# Mutating a nanobody against a PucR family regulator

A tyrosine projects from a helix of the target, a PucR family transcriptional regulator from an unclassified Paenibacillus, offering both a ring to pack against and a hydroxyl for hydrogen bonding. Every structure and outcome here came from prediction, and no binding was measured.

Target sequence: MSIRQPAEDLNAFMAEVFEPLQPAKGQTGGLEETLMTYMACGGSAVQAAAALHIHINTLYQRIHKIEEILGMSLSNQEHLLHLQLVCYLKQTYRSS

Starting nanobody: EVQLVESGGGLVQAGGSLRLSCVASGITIFNDETAWYRQPPGNERDWVATIYGGKKYYADSVKGRFTVSRDNAKNTLYLQMNSLEPEDTATYYCWDNDNRIWGQGTLVTVSS

Computed backbone of the complex, before any changes:
Amino acid sequence: MSIRQPAEDLNAFMAEVFEPLQPAKGQTGGLEETLMTYMACGGSAVQAAAALHIHINTLYQRIHKIEEILGMSLSNQEHLLHLQLVCYLKQTYRSS
Amino acid sequence: EVQLVESGGGLVQAGGSLRLSCVASGITIFNDETAWYRQPPGNERDWVATIYGGKKYYADSVKGRFTVSRDNAKNTLYLQMNSLEPEDTATYYCWDNDNRIWGQGTLVTVSS
């Protein structure tokens, strides 16, 4: 019986953040895209909202939802660094 | 030392006004995306207002009552809070996105 090492797998590391953000059945997505865009914009809500073509209030509501789902806070430096790393890895290891 | 320091919080009666200040030291904030957040007791931190590039943005719950502004000469971000309600009771924090720092917070308590 082979033993799988999912916690050391790069895909498993990224999935811990992104899998919970996938839309439930019948719901519109956008939380993963919002997180990726927010981090790519250096945490600028104004720039992220513009890049996503949404109102800034919607951007803040989605960020709050992301924090709830992940049990994290963007005001906590360790959580922020964790999310920044995960987003960087996904951007780097994803050609699309 | 780089820091943001909020002041101006306190106890105020409903319908009253307060002006919060956030003084930056060790950095300049005059072109930064800066914001006010608040954390009601026992709840998550919520966005209140943002100022960036001369534009001002507000949460629906404070629109028309609160005004964010910045005095670049004093390196200070302000939040003018009018028509205060008990639901505005929270610790208020300033945030500088460009340097990614929070202030330590100032408590606002609105009593009926």

Residues are numbered sequentially along each chain, without an antibody numbering scheme. Mutations were always in the binder, and each round was compared with the best design so far, called the reference.

## Round 1: Ile29 to Leu, Thr50 to Val

This pair was predicted to improve binding and became the reference. In CDR2, Thr50 had hydrogen bonded to target Tyr60, whereas the similarly sized, nonpolar Val packed against it, which may suit the ring better. Position 29 made no lasting contact either way, but the mutations were not tested separately. Binder Glu33 lost its bond to the backbone of target Val46.

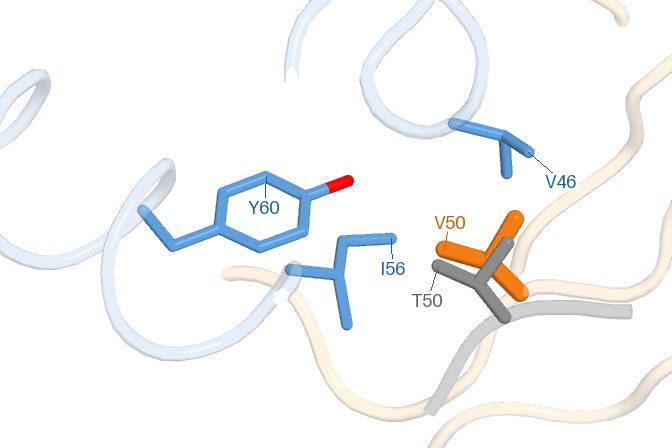
Thr50 to Val near target Val46, Ile56 and Tyr60, with the old side chain gray, the new one orange and target residues blue. Each close-up shows one of several predicted models, with close polar atoms joined by dashes; a bond that most other predictions lack is treated as absent in the text.

## Round 2: Glu33 to Ala, Asn97 to Leu, Arg100 to Thr

The variant underperformed in silico and had no reliable pose. Glu33, in CDR1, had hydrogen bonded to target Ser44 and the Ala45 backbone, while Asn97 and Arg100, in CDR3, had bonded to the backbone of target Gly42. Ala and Leu side chains cannot form such bonds, a possible cause.

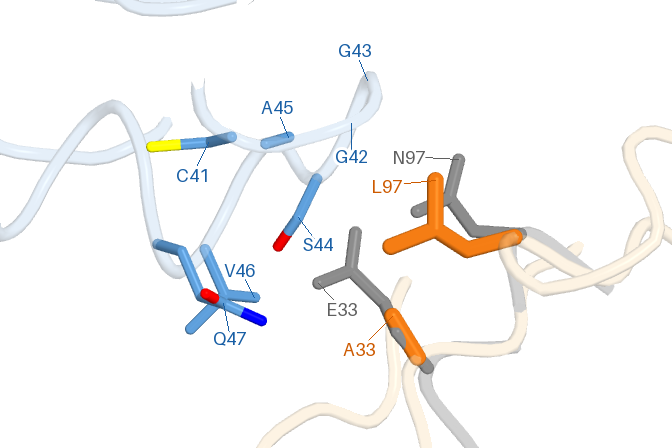
Glu33 to Ala and Asn97 to Leu, overlaid on the earlier pose near target Gly42, Ser44 and Val46.

## Round 3: Ala59 to Asp, Asn97 to Asp, Arg100 to Asn

These mutations were predicted to weaken binding greatly, and the placement became uncertain. Ala59 had only grazed target Asn57. Asp97 cannot ordinarily donate a hydrogen bond and Asn100 is short, so the hold on target Gly42 may have suffered.

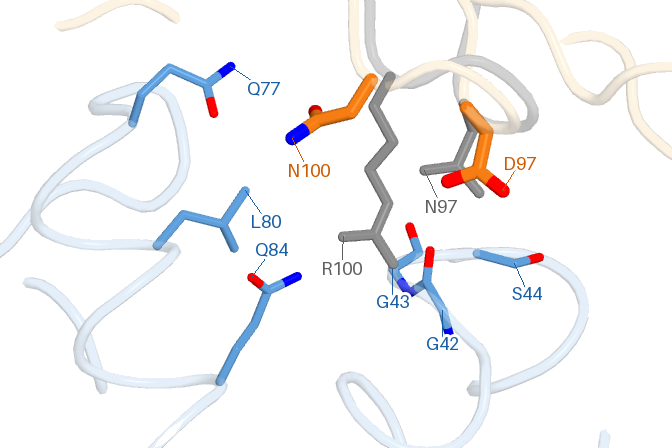
Arg100 to Asn and Asn97 to Asp, overlaid on the earlier pose near target Gly42, Gly43 and Leu80.

## Round 4: Tyr58 to Thr, Asn97 to Thr, Arg100 to Tyr

The result was a much poorer predicted binder, with no dependable pose. Tyr58 had scarcely met target Asn57, so reshaping both partners of target Gly42 seemed the likelier cause.

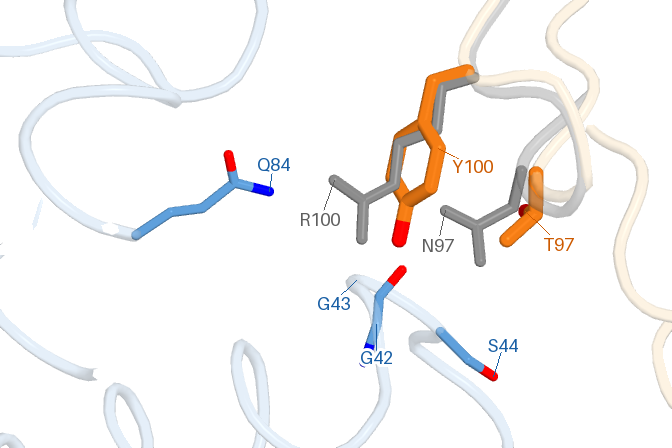
Arg100 to Tyr and Asn97 to Thr, overlaid on the earlier pose near target Gly42, Gly43 and Ser44.

## Round 5: Tyr52 to Val, Tyr57 to Phe, Arg100 to Thr

In silico, this set underperformed badly and could not be placed with confidence. Both CDR2 tyrosines had packed against target Val46, and Tyr52 had also hydrogen bonded to target Gln47. Val offers neither ring nor hydroxyl, though the other mutations may share the blame.

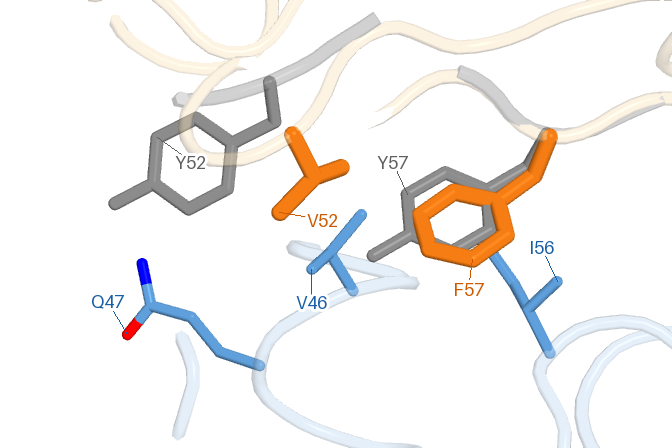
Tyr52 to Val and Tyr57 to Phe, overlaid on the earlier pose near target Val46, Gln47 and Ile56.

## Round 6: Tyr52 to Trp, Asn97 to Thr, Arg100 to Lys

Predicted binding was severely impaired, leaving no trustworthy pose. Trp52 remained aromatic and Lys100 positive, but their altered shapes, along with Thr97, may have disrupted the bonds to target Gln47 and Gly42.

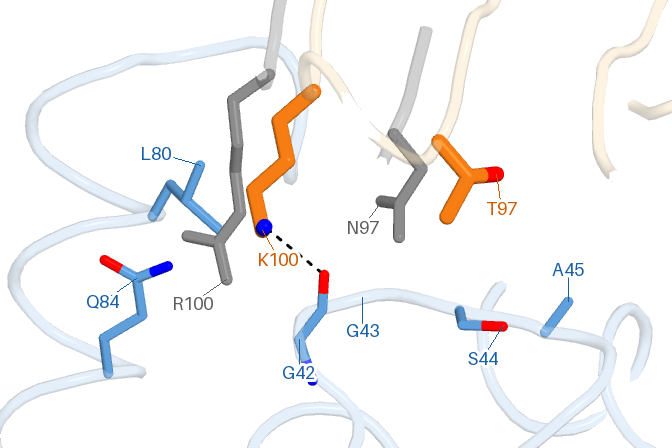
Arg100 to Lys and Asn97 to Thr near target Gly42, Gly43 and Leu80.

## Round 7: Lys55 to Glu, Asn97 to Gln, Arg100 to Trp

This combination outperformed the reference in silico and replaced it. Gln97 and Trp100 kept the bonds to the target Gly42 backbone and added packing against Gly42 and Gly43, with Gln97 also reaching Ser44 and Trp100 Leu80. Glycines leave the backbone exposed, which plausibly suits a longer amide and a broad, flat ring. Position 55 had no persistent contact, and binder Asp46 gained packing against target His64.

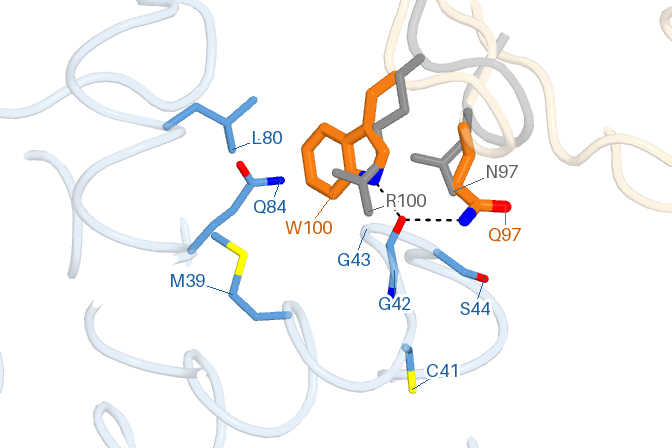
Arg100 to Trp and Asn97 to Gln near target Gly42, Gly43, Ser44 and Leu80.

## Round 8: Glu33 to Gly, Tyr52 to Lys, Trp100 to Arg

A far poorer predicted binder resulted, without a reliable pose. Arg100 had been tolerated earlier, which pointed toward the loss of Glu33 and Tyr52, the partners of target Ser44 and Gln47.

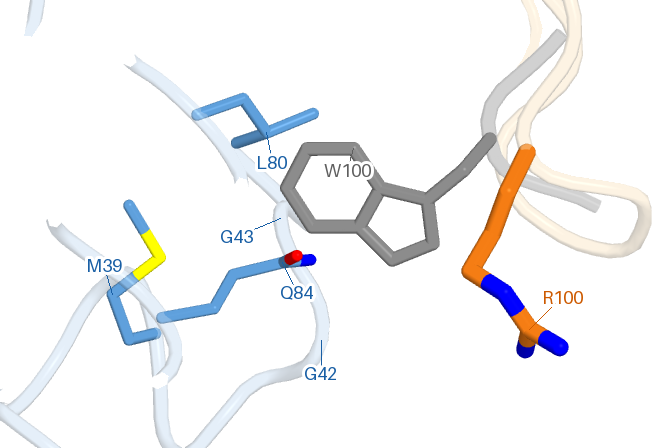
Trp100 to Arg, overlaid on the earlier pose near target Gly42, Gly43 and Leu80.

## Round 9: Tyr52 to Gln, Tyr58 to Arg, Trp100 to Asn

These changes were predicted to weaken binding. Gln52 lost the bond to target Gln47 and only brushed Val46, while Asn100 gave up target Gly42, Gly43 and Leu80 for a bond to Gln77. Arg58 gained a backbone hydrogen bond with target Asn57, but binder Gln97 stopped packing against Gly42. The new polar contacts apparently did not make up for the two rings removed at 52 and 100.

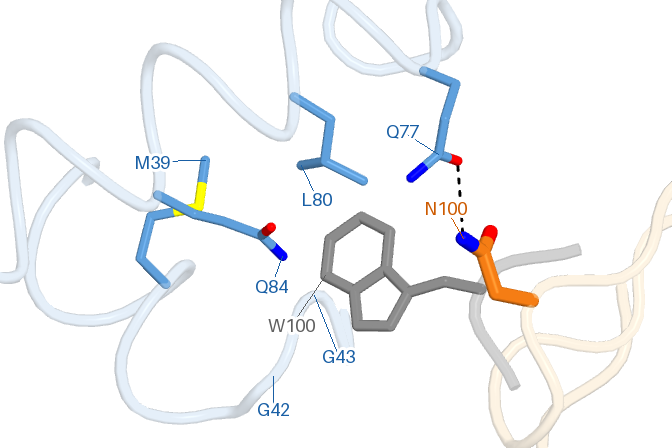
Trp100 to Asn near target Gly42, Gln77 and Leu80.

## Round 10: Val50 to Thr, Tyr52 to Asp

The pair underperformed heavily in silico, and its pose was uncertain. Thr50 had been compatible with target Tyr60 at the start, so suspicion fell on Asp52, a short, charged replacement for the ring against target Val46.

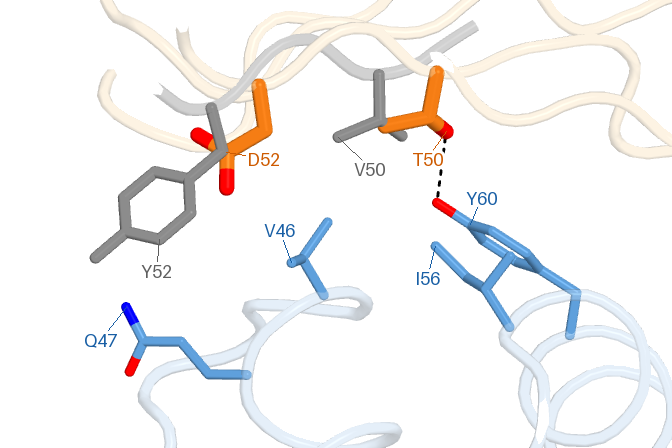
Val50 to Thr and Tyr52 to Asp near target Val46, Gln47 and Tyr60.

## Round 11: Tyr52 to Asp, Gln97 to Asn, Trp100 to Arg

This trio was predicted to impair binding sharply and gave no credible placement. Asn97 and Arg100 had previously bonded to target Gly42 together, albeit with less packing, which again implicated Asp52.

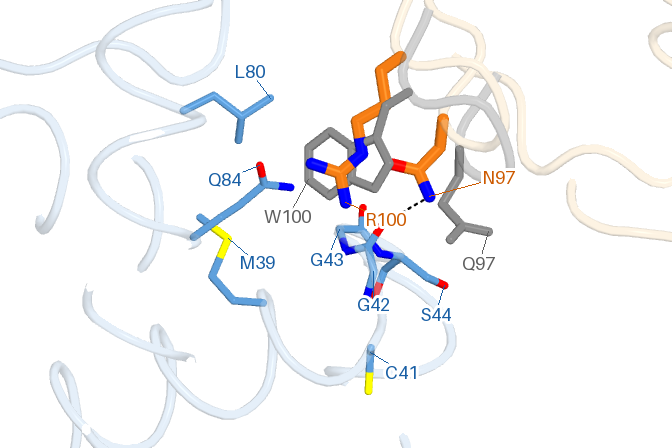
Trp100 to Arg and Gln97 to Asn near target Gly42, Gly43 and Leu80.

## Round 12: Glu33 to Gln, Tyr52 to Glu, Ala59 to Gly

The design was a much poorer predicted binder, with an unresolved pose. Gln33 removed the charge beside target Ser44 and Ala45, Glu52 put one where a ring had met target Val46, and Gly59 added flexibility. Any of these could have contributed.

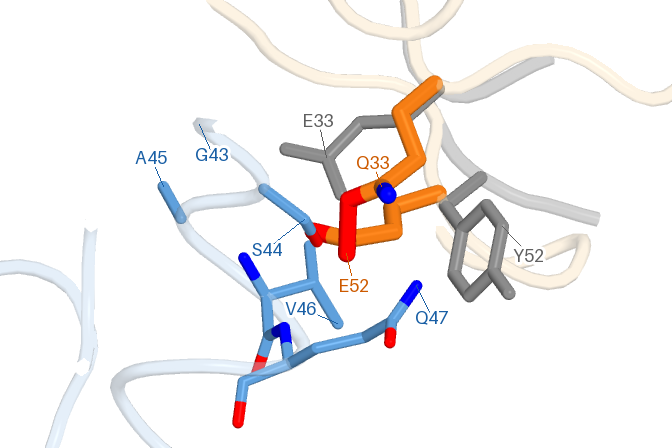
Glu33 to Gln and Tyr52 to Glu, overlaid on the earlier pose near target Ser44, Val46 and Gln47.

## Round 13: Tyr57 to Ile, Ala59 to Asn, Gln97 to Tyr

Predicted binding weakened greatly, and no dependable pose emerged. Ile57 removed a ring from target Val46 and Ile56, and Tyr97 may have been too bulky for the place Gln had occupied against the target's Gly42 to Ser44 loop.

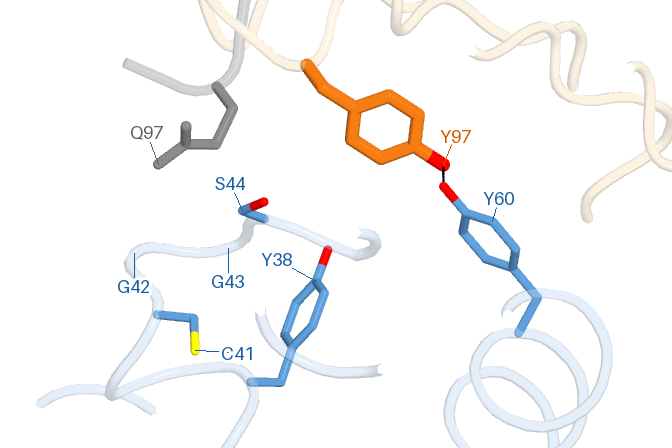
Gln97 to Tyr near target Cys41, Gly42, Gly43 and Ser44.

## Round 14: Asn31 to Gly, Tyr57 to Trp, Asn99 to Tyr

The variant was a better predicted binder and became the reference. Trp57 still packed against target Val46 and Ile56, perhaps covering these nonpolar side chains more fully. Positions 31 and 99 had no lasting contacts but could have influenced their loops. Binder Gln97 left target Gly42 to bond with the Cys41 backbone. Binder Trp100 and Tyr37 gained target Tyr38 and Tyr60, respectively, while binder Arg45 lost Ser75.

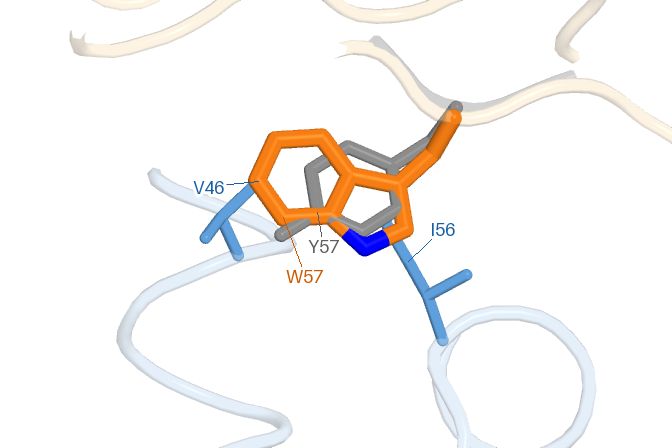
Tyr57 to Trp near target Val46 and Ile56.

## Round 15: Phe30 to Lys, Gly54 to Asp, Lys56 to Thr

These mutations were predicted to strengthen binding and were carried forward. None of the positions touched the target consistently, before or after, so contacts did not explain the gain. Binder Arg45 regained target Ser75, while binder Tyr37 and Tyr52 lost packing against target Tyr60 and Gln47, respectively.

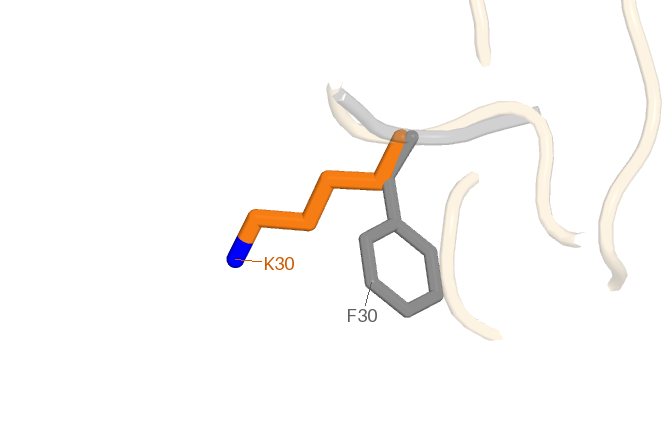
Phe30 to Lys, with no target residue close enough to be drawn.

## Round 16: Glu33 to Arg, Tyr58 to Phe

This pair was predicted to impair binding severely, with no reliable placement. Tyr58 had been marginal, whereas Glu33 had bonded to target Ser44 and the backbones of Ala45 and Val46. Swapping an acceptor of hydrogen bonds for a long, positive donor probably broke that arrangement.

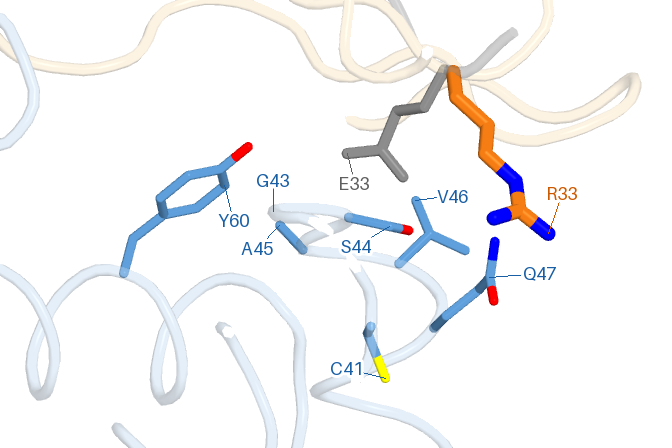
Glu33 to Arg, overlaid on the earlier pose near target Ser44, Ala45 and Val46.

## Round 17: Glu33 to Asp, Tyr52 to Lys, Tyr58 to Arg

The set underperformed by a wide margin in silico, and its pose was doubtful. Asp33 kept the charge but may have fallen short of target Ser44, while Lys52 again removed the ring from target Val46.

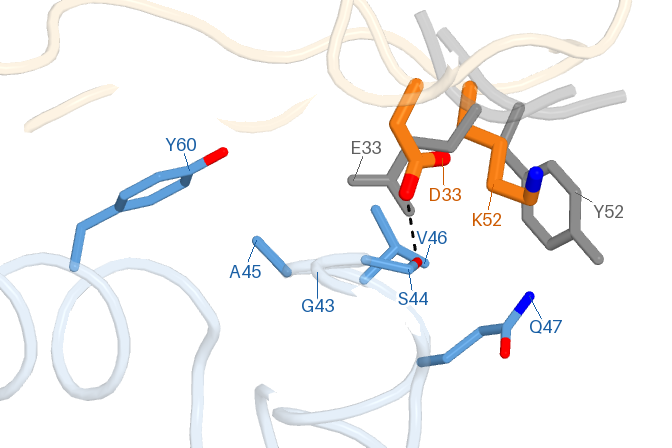
Glu33 to Asp and Tyr52 to Lys near target Ser44, Val46 and Gln47.

## Round 18: Glu33 to Ser, Tyr52 to Phe, Trp100 to Met

This variant was a far poorer predicted binder and lacked a trustworthy pose. Ser33 shortened the reach to target Ser44, and Phe52 lacked the hydroxyl for target Gln47. Met100 replaced a ring that by then lay against target Tyr38, Met39, Gly42, Gly43, Leu74 and Leu80. The three effects could not be separated.

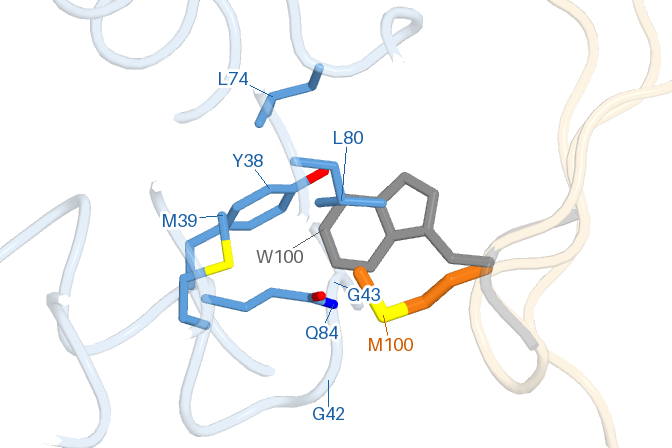
Trp100 to Met, overlaid on the earlier pose near target Tyr38, Met39, Leu74 and Leu80.

## The final design

The best design came from round 15 and combined the mutations of rounds 1, 7, 14 and 15. It far outperformed the starting nanobody in silico, with a confidently predicted interface.

Final sequence: EVQLVESGGGLVQAGGSLRLSCVASGITLKGDETAWYRQPPGNERDWVAVIYGDETWYADSVKGRFTVSRDNAKNTLYLQMNSLEPEDTATYYCWDQDYWIWGQGTLVTVSS

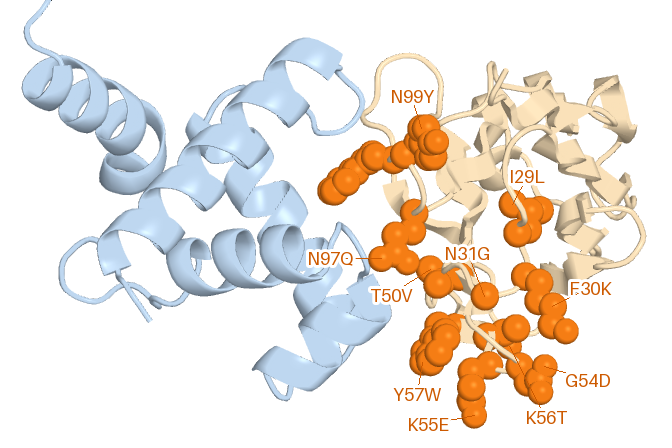
The final complex, with the target pale blue, the binder pale orange and side chains that differ from the start shown as orange spheres.

## What the predictions favor

The predictions favored hydrogen bonds to the target's exposed backbone, flanked by aromatic packing. On the binder, that meant Glu33 for target Ser44, Ala45 and Val46, Gln97 for the Cys41 backbone, and Tyr52 with its ring against Val46 and its hydroxyl toward Gln47. Trp suited position 100, over the target's glycine loop and nearby nonpolar residues, and position 57, over Val46 and Ile56. Small, nonpolar Val50 suited target Tyr60.

The binder's framework also carried the interface. Trp47 lay against target Ile56, Asn57 and Tyr60, Asp46 and Asp60 bonded to target His64 and Asn57, respectively, and Arg45 and Trp102 met target Ser75.

The predictions argued against replacing Glu33 or Tyr52, even conservatively, and against short polar residues at 100. Every mutation came with others, so these preferences remain inferences from combinations.